Scientist: How does a nanobody grip a site where acidic and basic side chains mingle with hydrophobic ones, across both strands and loops?

The target is a bacterial DUF1508 domain-containing protein: MAHKFKITAAKNGEFTAKFVYNSETMVWSENYKSKASAQNCIESIKKNAPSAAIVDLTKGEEGKGYRFEIAASKDGQTFVRFVAANNETMVRSETYKSKSSAKNCIKSVQERGPKAETVDEA

The starting nanobody is: EVQLVESGGGLVQPGGSLRLSCAASGFTFSEYYMSWVRQAPGKGLEWVATIRRHGDSRDYVDSVKGRFTISRDNAKKSLYLQMNSLRAEDTAVYYCAATDPFRNYNYLDFDLRGQGTLVTVSS

Predicted complex (target, then binder):
């Protein structure tokens, strides 16, 4: 059971929140000035991701509130972001060649996130 | 077509004020950190200020703290720099710059930069 949230050191003494499986980063945040802010990002994901809508922007779908978005990258691949109610992106995934992989990322965050340990590596 | 267009530069006396503007188009402005960077004649590029996506965090180089104020209007896709108490050492070409916060967080490692606007502070 290798799903974890991590708080990691970034440049300039800032901190990144990540959701990780078997050493691979699935989604990551912007850099925060404090560990507390990174922790708040993680707690918000744990609280809001399980019930969040999944909005496929490649199909022209729209959504409000906390939601996952499936989006096309510039090269035509697919990526996922988790968006807060104020429309701010909280975390983003790498790009995937298929929507199936993007949907699996969403499912992992929704199902494994709430129970995942948070590790402070900063 | 991605563009950042600066304006508001000019000649001003020491102690004076100027307000710089930057109009953005062709990208999701509200998702980017926005910065002002400057280059004095014959010098390297210097970071001046950065404002995060909703104006909830603003950072300044020490030499301009208390004199310069960075701001943004996401509805108008615009970035601003209010420069007060200007000094001769503030003379530079000022550039508007954008950084994707999910790609890189170094304030001088920006994804986009404008053409610049010249500020000259001289008696």
């Amino acid at each position: 059971m290798a799903h974890k949230f991590k708080i990691t050191a970034a440049k300039n003494g800032e901190f990144t929140a990540k959701f990780v499986y078997n050493s691979e980063t699935m989604v990551w945040s912007e850099n925060y000035k404090s560990k507390a802010s990174a922790q708040n990002c993680i707690e918000s994901i744990k609280k809001n991701a399980p019930s969040a809508a999944i909005v496929d922007l490649t199909k022209g779908e729209e959504g409000k509130g906390y939601r996952f978005e499936i989006a096309a990258s510039k090269d035509g691949q697919t990526f996922v972001r988790f968006v807060a109610a104020n429309n701010e992106t909280m975390v983003r995934s790498e790009t995937y060649k298929s929507k199936s992989s993007a949907k699996n990322c969403i499912k992992s965050v929704q199902e494994r996130g709430p129970k995942a340990e948070t590790v402070d590596e900063a | 077509e991605v563009q950042l267009v600066e304006s508001g530069g000019g000649l001003v006396q020491p102690g004076g004020s100027l307000r710089l503007s930057c109009a953005a188009s062709g990208f999701t402005f509200s998702e980017y950190y926005m910065s002002w960077v400057r280059q004095a004649p014959g010098k390297g590029l210097e970071w001046v200020a950065t404002i995060r996506r909703h104006g909830d965090s603003r950072d300044y180089v020490d030499s301009v703290k208390g004199r310069f104020t960075i701001s943004r209007d996401n509805a108008k896709k615009s970035l601003y720099l209010q420069m007060n108490s200007l000094r001769a050492e503030d003379t530079a070409v000022y550039y508007c710059a954008a950084t994707d916060p999910f790609r890189n967080y170094n304030y001088l490692d920006f994804d986009l930069r404008g053409q610049g606007t010249l500020v000259t502070v001289s008696s």

Colleague: The structures and binding effects here are presumably reasonable guesses from structure prediction, not measurements. Numbering is sequential along each chain, not an antibody scheme.

Scientist: Take P101->L with F102->H in CDR3. Binder P101 grazes target E30, while F102 makes a backbone hydrogen bond to target W28 and rests against S29 and T89 through R92. Is this pair beneficial?

Colleague: No, it is predicted to be highly detrimental. No reliable pose emerges. Polar histidine may replace phenylalanine's packing poorly, though either mutation could be responsible.

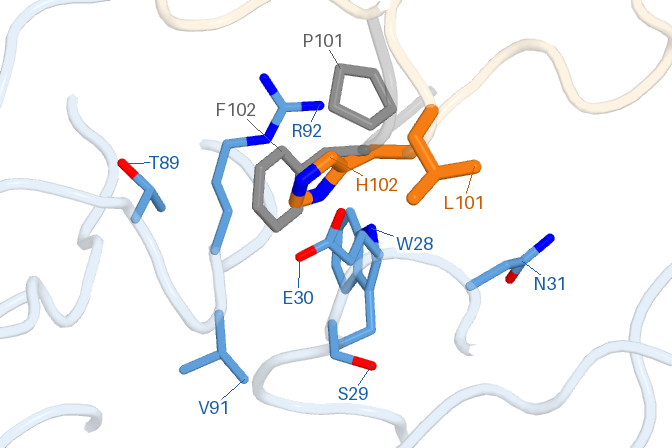
Binder P101->L and F102->H (old gray, new orange) on the earlier pose, near target W28, V91 and R92 (blue). These views use one predicted model apiece and draw its polar contacts as dashes; the text goes by what most predictions agree on, which may be fewer bonds.

Scientist: In CDR1, binder E31 and Y33 hydrogen-bond to target T89 and E30, respectively. With E31->R and Y33->V, does the binder hold on differently?

Colleague: Yes, its predicted hold weakens. The pose is uncertain, but valine lacks tyrosine's hydroxyl, and arginine reverses glutamate's charge.

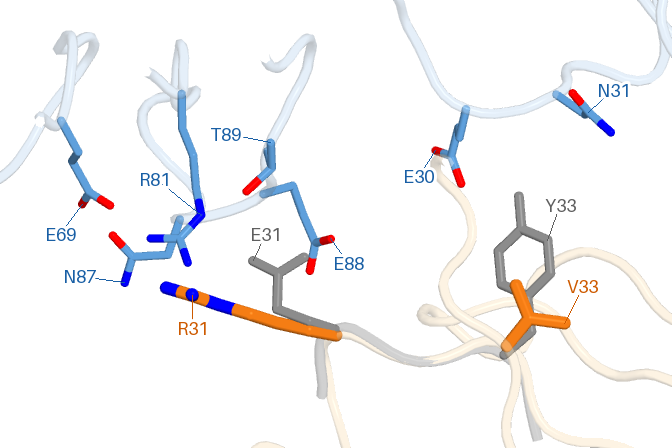
Binder E31->R and Y33->V near target E30 and T89.

Scientist: Binder R53, in CDR2, forms salt bridges with target E30 and E88 and hydrogen-bonds to T89's backbone. How does R53->E, with P101->Y beside target E30, stack up against the best design so far?

Colleague: Far behind in predicted binding, with no dependable pose. Glutamate would probably repel those acidic partners.

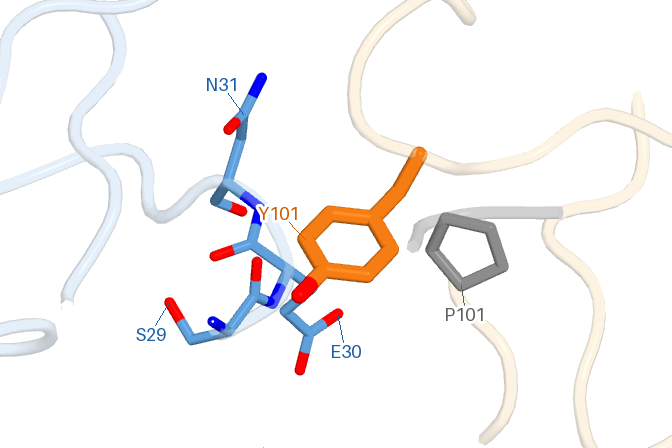
Binder P101->Y on the earlier pose, near target S29, E30 and N31.

Scientist: Binder P101 and Y105 only brush target E30 and N31. Do P101->H and Y105->L help?

Colleague: No, modelled binding suffers greatly, and placement is unclear. Such light contacts don't explain that; perhaps proline shapes CDR3.

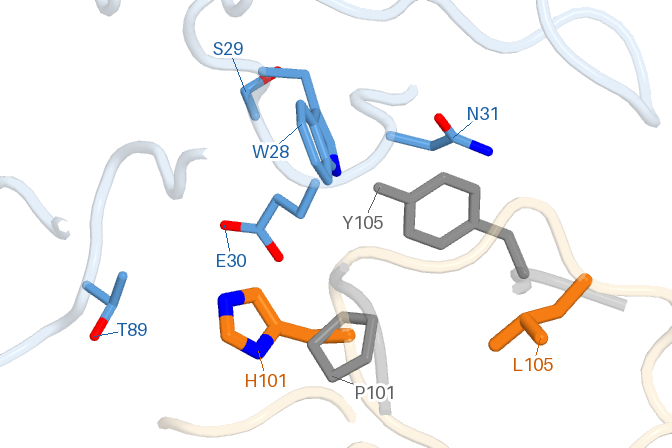
Binder P101->H and Y105->L on the earlier pose, near target E30 and N31.

Scientist: R53->K alters the partner of target E30 and E88, and S57->P removes a CDR2 hydrogen bond to target K33. Does the grip change?

Colleague: Yes, it is expected to loosen. Without a trustworthy pose, lysine's shorter reach and proline's rigidity are both plausible causes.

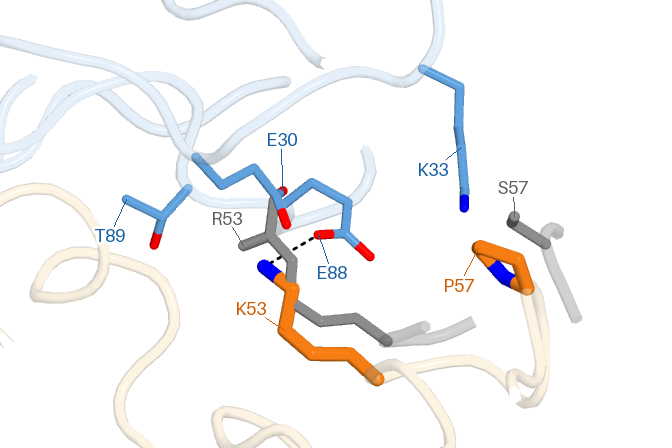
Binder R53->K and S57->P near target E30, K33 and E88.

Scientist: Binder R52, in CDR2, forms a salt bridge with target E14, hydrogen-bonds to N31's backbone and lies against K33. How does R52->Y compare, together with E31->V at the contact with target T89?

Colleague: It is predicted to fall far behind. The geometry is unresolved, but tyrosine offers no positive charge and valine no side-chain hydrogen bond.

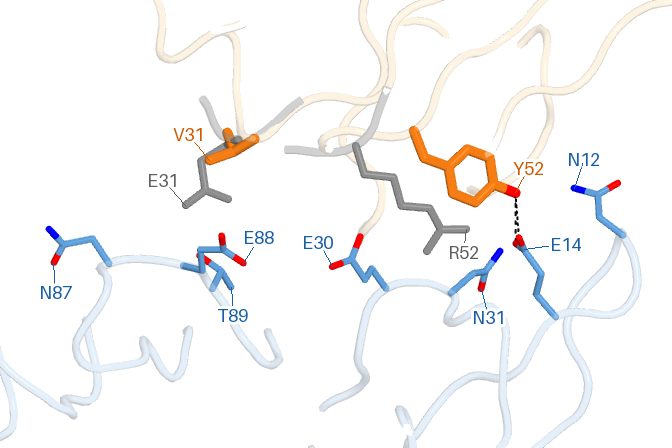
Binder E31->V and R52->Y near target E14, N31 and T89.

Scientist: R52->V and R53->N replace the arginines facing target E14, E30 and E88. Is that beneficial?

Colleague: No, computed binding is much worse. No convincing pose appears, perhaps because neutral side chains leave those acids unpaired.

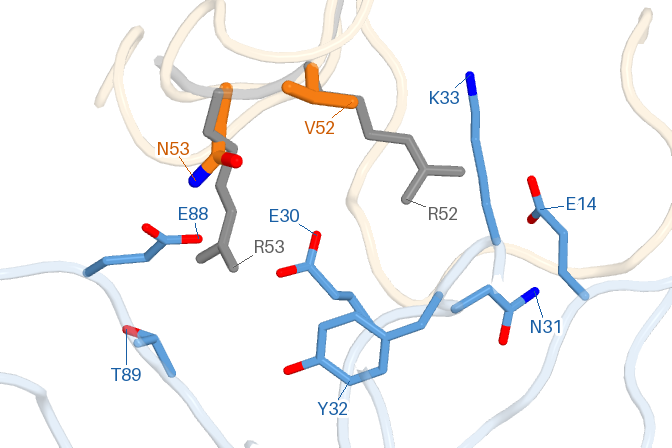
Binder R52->V and R53->N on the earlier pose, near target E14, E30 and E88.

Scientist: Does S57->Q, replacing the serine hydrogen-bonded to target K33, alter the hold?

Colleague: Not really; the prediction is about the same, so the start remains the best design so far. Glutamine leans against target K33, possibly offsetting the lost bond.

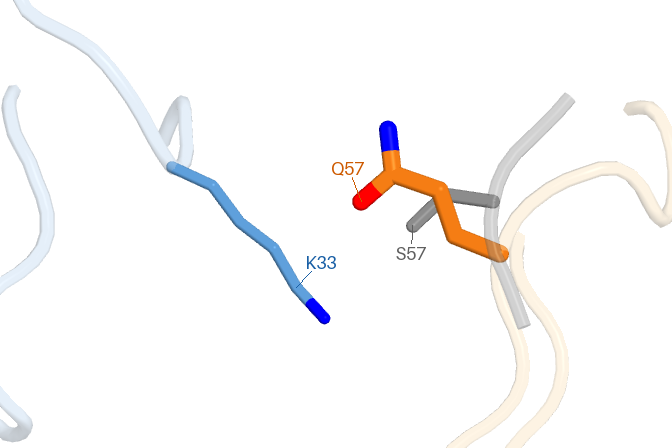
Binder S57->Q near target K33.

Scientist: S57->N changes that same contact, while G55->R changes a CDR2 residue with no lasting target partner. Where does this trial rank?

Colleague: Ahead in predicted binding, so both mutations carry forward. Binder N57 hydrogen-bonds to target K33, R55 finds no stable partner, and binder R53 loses its salt bridge to target E88. These contacts don't explain the gain.

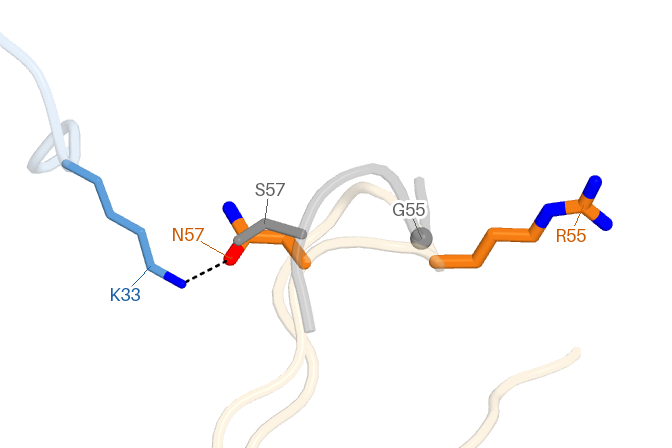
Binder G55->R and S57->N with target K33.

Scientist: Binder T99, in CDR3, has no persistent target contact. Is T99->L beneficial?

Colleague: Yes, modelled binding improves, and leucine stays. It makes no persistent contact either, so it may help indirectly by supporting the loop.

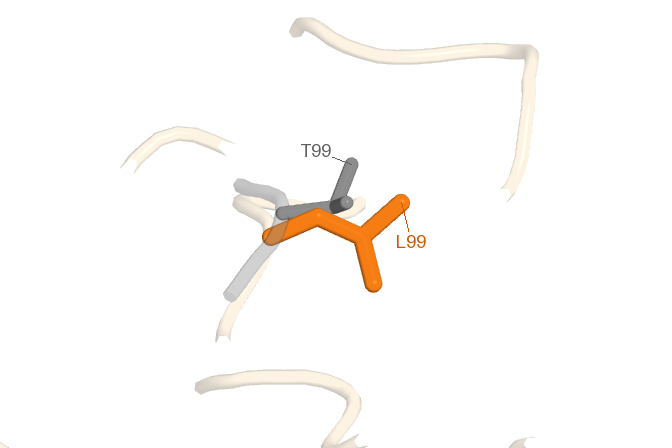
Binder T99->L, with no target residue close enough to draw.

Scientist: Binder R52 and R53 pair with target E14 and E30. Do R52->H and R53->Y change the grip?

Colleague: Yes, the predicted grip is far weaker. The pose is doubtful, but these rings probably cannot reproduce arginine's charge and reach.

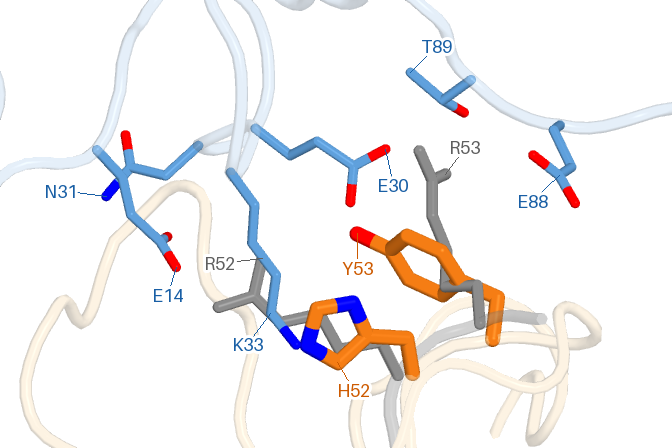
Binder R52->H and R53->Y on the earlier pose, near target E14 and E30.

Scientist: Binder Y105 now rests against target N31. How does Y105->H stack up, combined with R52->L at the bridge to target E14?

Colleague: Far behind, by prediction. Neither new residue keeps steady contact, and binder N57 loses its bond to target K33. Losing arginine's polar interactions is a likely contributor.

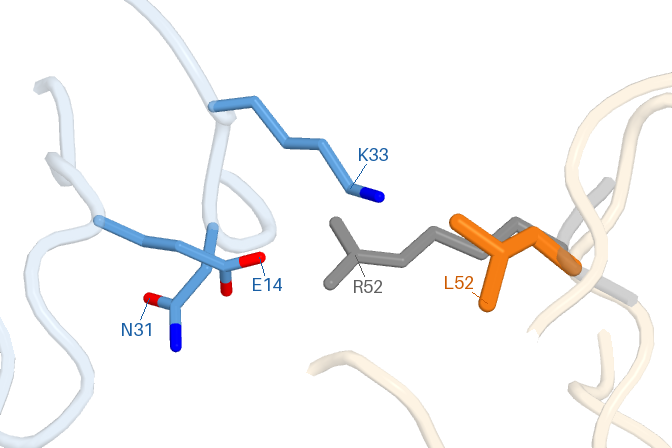
Binder R52->L near target E14, N31 and K33.

Scientist: Binder R58, in CDR2, just skims target K33. Does R58->W help?

Colleague: No, it is predicted to be inconsequential and isn't kept. A backbone hydrogen bond to target K33 appears, apparently adding little.

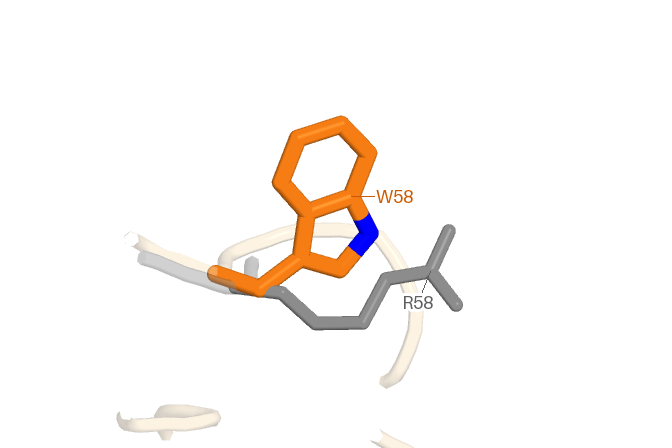
Binder R58->W, with no target residue drawn.

Scientist: In CDR3, binder N104 lacks a regular partner, while Y105 lies against target N31. Do N104->G and Y105->G affect the hold?

Colleague: Yes, the binder is expected to hold on better, and both are kept. Neither glycine steadily touches the target, but binder F102 gains a backbone hydrogen bond to target R92. Added flexibility may let the loop settle against that strand.

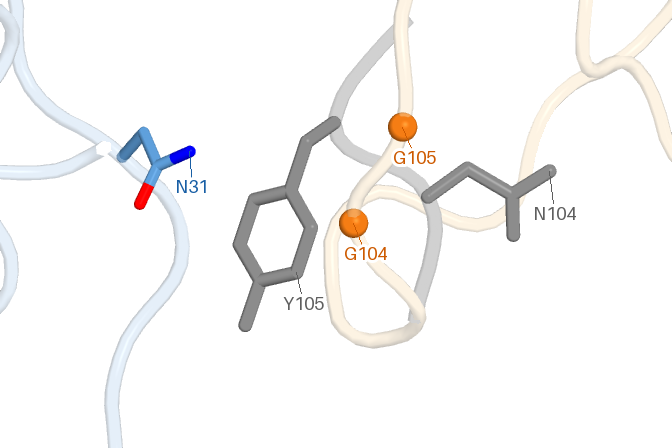
Binder N104->G and Y105->G near target N31.

Scientist: Binder R52 still engages target E14 and N31, and binder N57 hydrogen-bonds to target K33. How do R52->K and N57->Y compare with the best design so far?

Colleague: Far behind in computed binding. Lysine keeps the E14 and N31 interactions, but tyrosine merely rests against K33. Binder D59 loses its salt bridge to target K33, and binder R53 its packing against target E88. Either mutation might disturb this network.

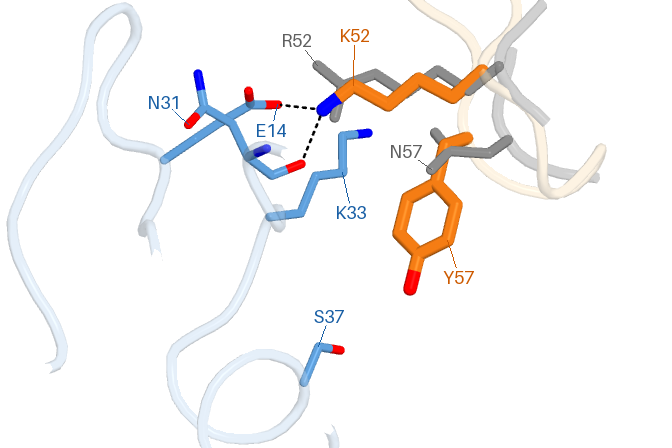
Binder R52->K and N57->Y near target E14, N31 and K33.

Scientist: Y33->I replaces the hydrogen-bond partner of target E30, and R52->Q the salt-bridge partner of target E14. Is this beneficial?

Colleague: No, it is predicted to be very damaging, with no reliable pose. Losing both hydroxyl and charge probably leaves those acids poorly matched.

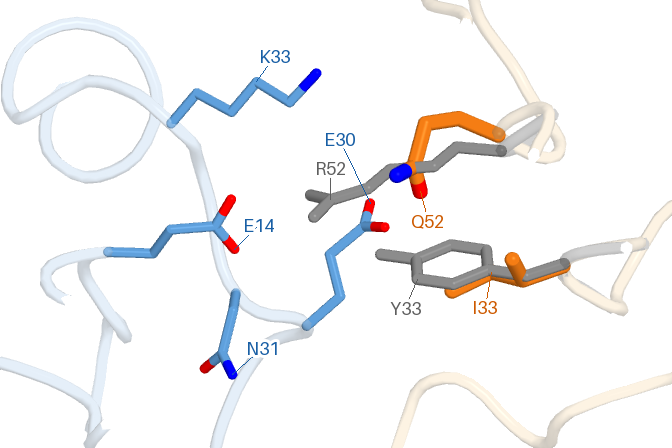
Binder Y33->I and R52->Q on the earlier pose, near target E14 and E30.

Scientist: Which design ranks highest overall?

Colleague: The one carrying G55->R, S57->N, T99->L, N104->G and Y105->G. Its predicted binding is far better than the start's, with moderate confidence in the interface.

Its sequence is: EVQLVESGGGLVQPGGSLRLSCAASGFTFSEYYMSWVRQAPGKGLEWVATIRRHRDNRDYVDSVKGRFTISRDNAKKSLYLQMNSLRAEDTAVYYCAALDPFRGGNYLDFDLRGQGTLVTVSS

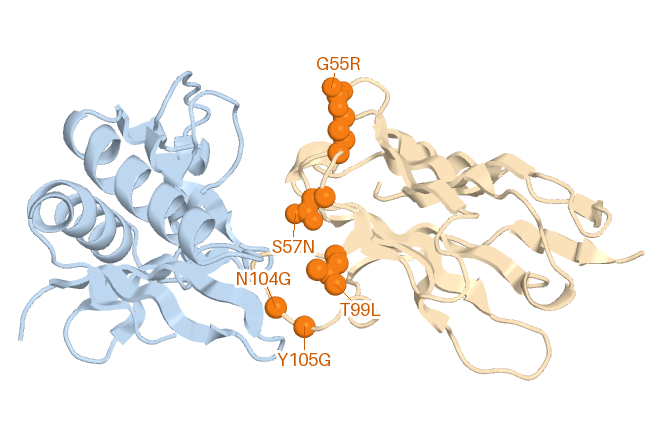
The final complex, with the target pale blue, the binder pale orange and side chains differing from the start as orange spheres.

Scientist: What does this target want from a binder?

Colleague: The predictions favor matched charges: binder arginines at 52 and 53 for target E14 and E30, and aspartates at 59 and 100 for target K33 and R92. Binder E31, Y33, H54 and N57 supply hydrogen bonds, while aromatic F102 covers target T89 through R92. Away from direct contact, they favor leucine at binder position 99 and the glycine pair at 104 and 105.

They argue against replacing binder R52, R53, P101 or F102, even with lysine for arginine. Those replacements all come paired with another mutation, however, so their individual costs remain uncertain.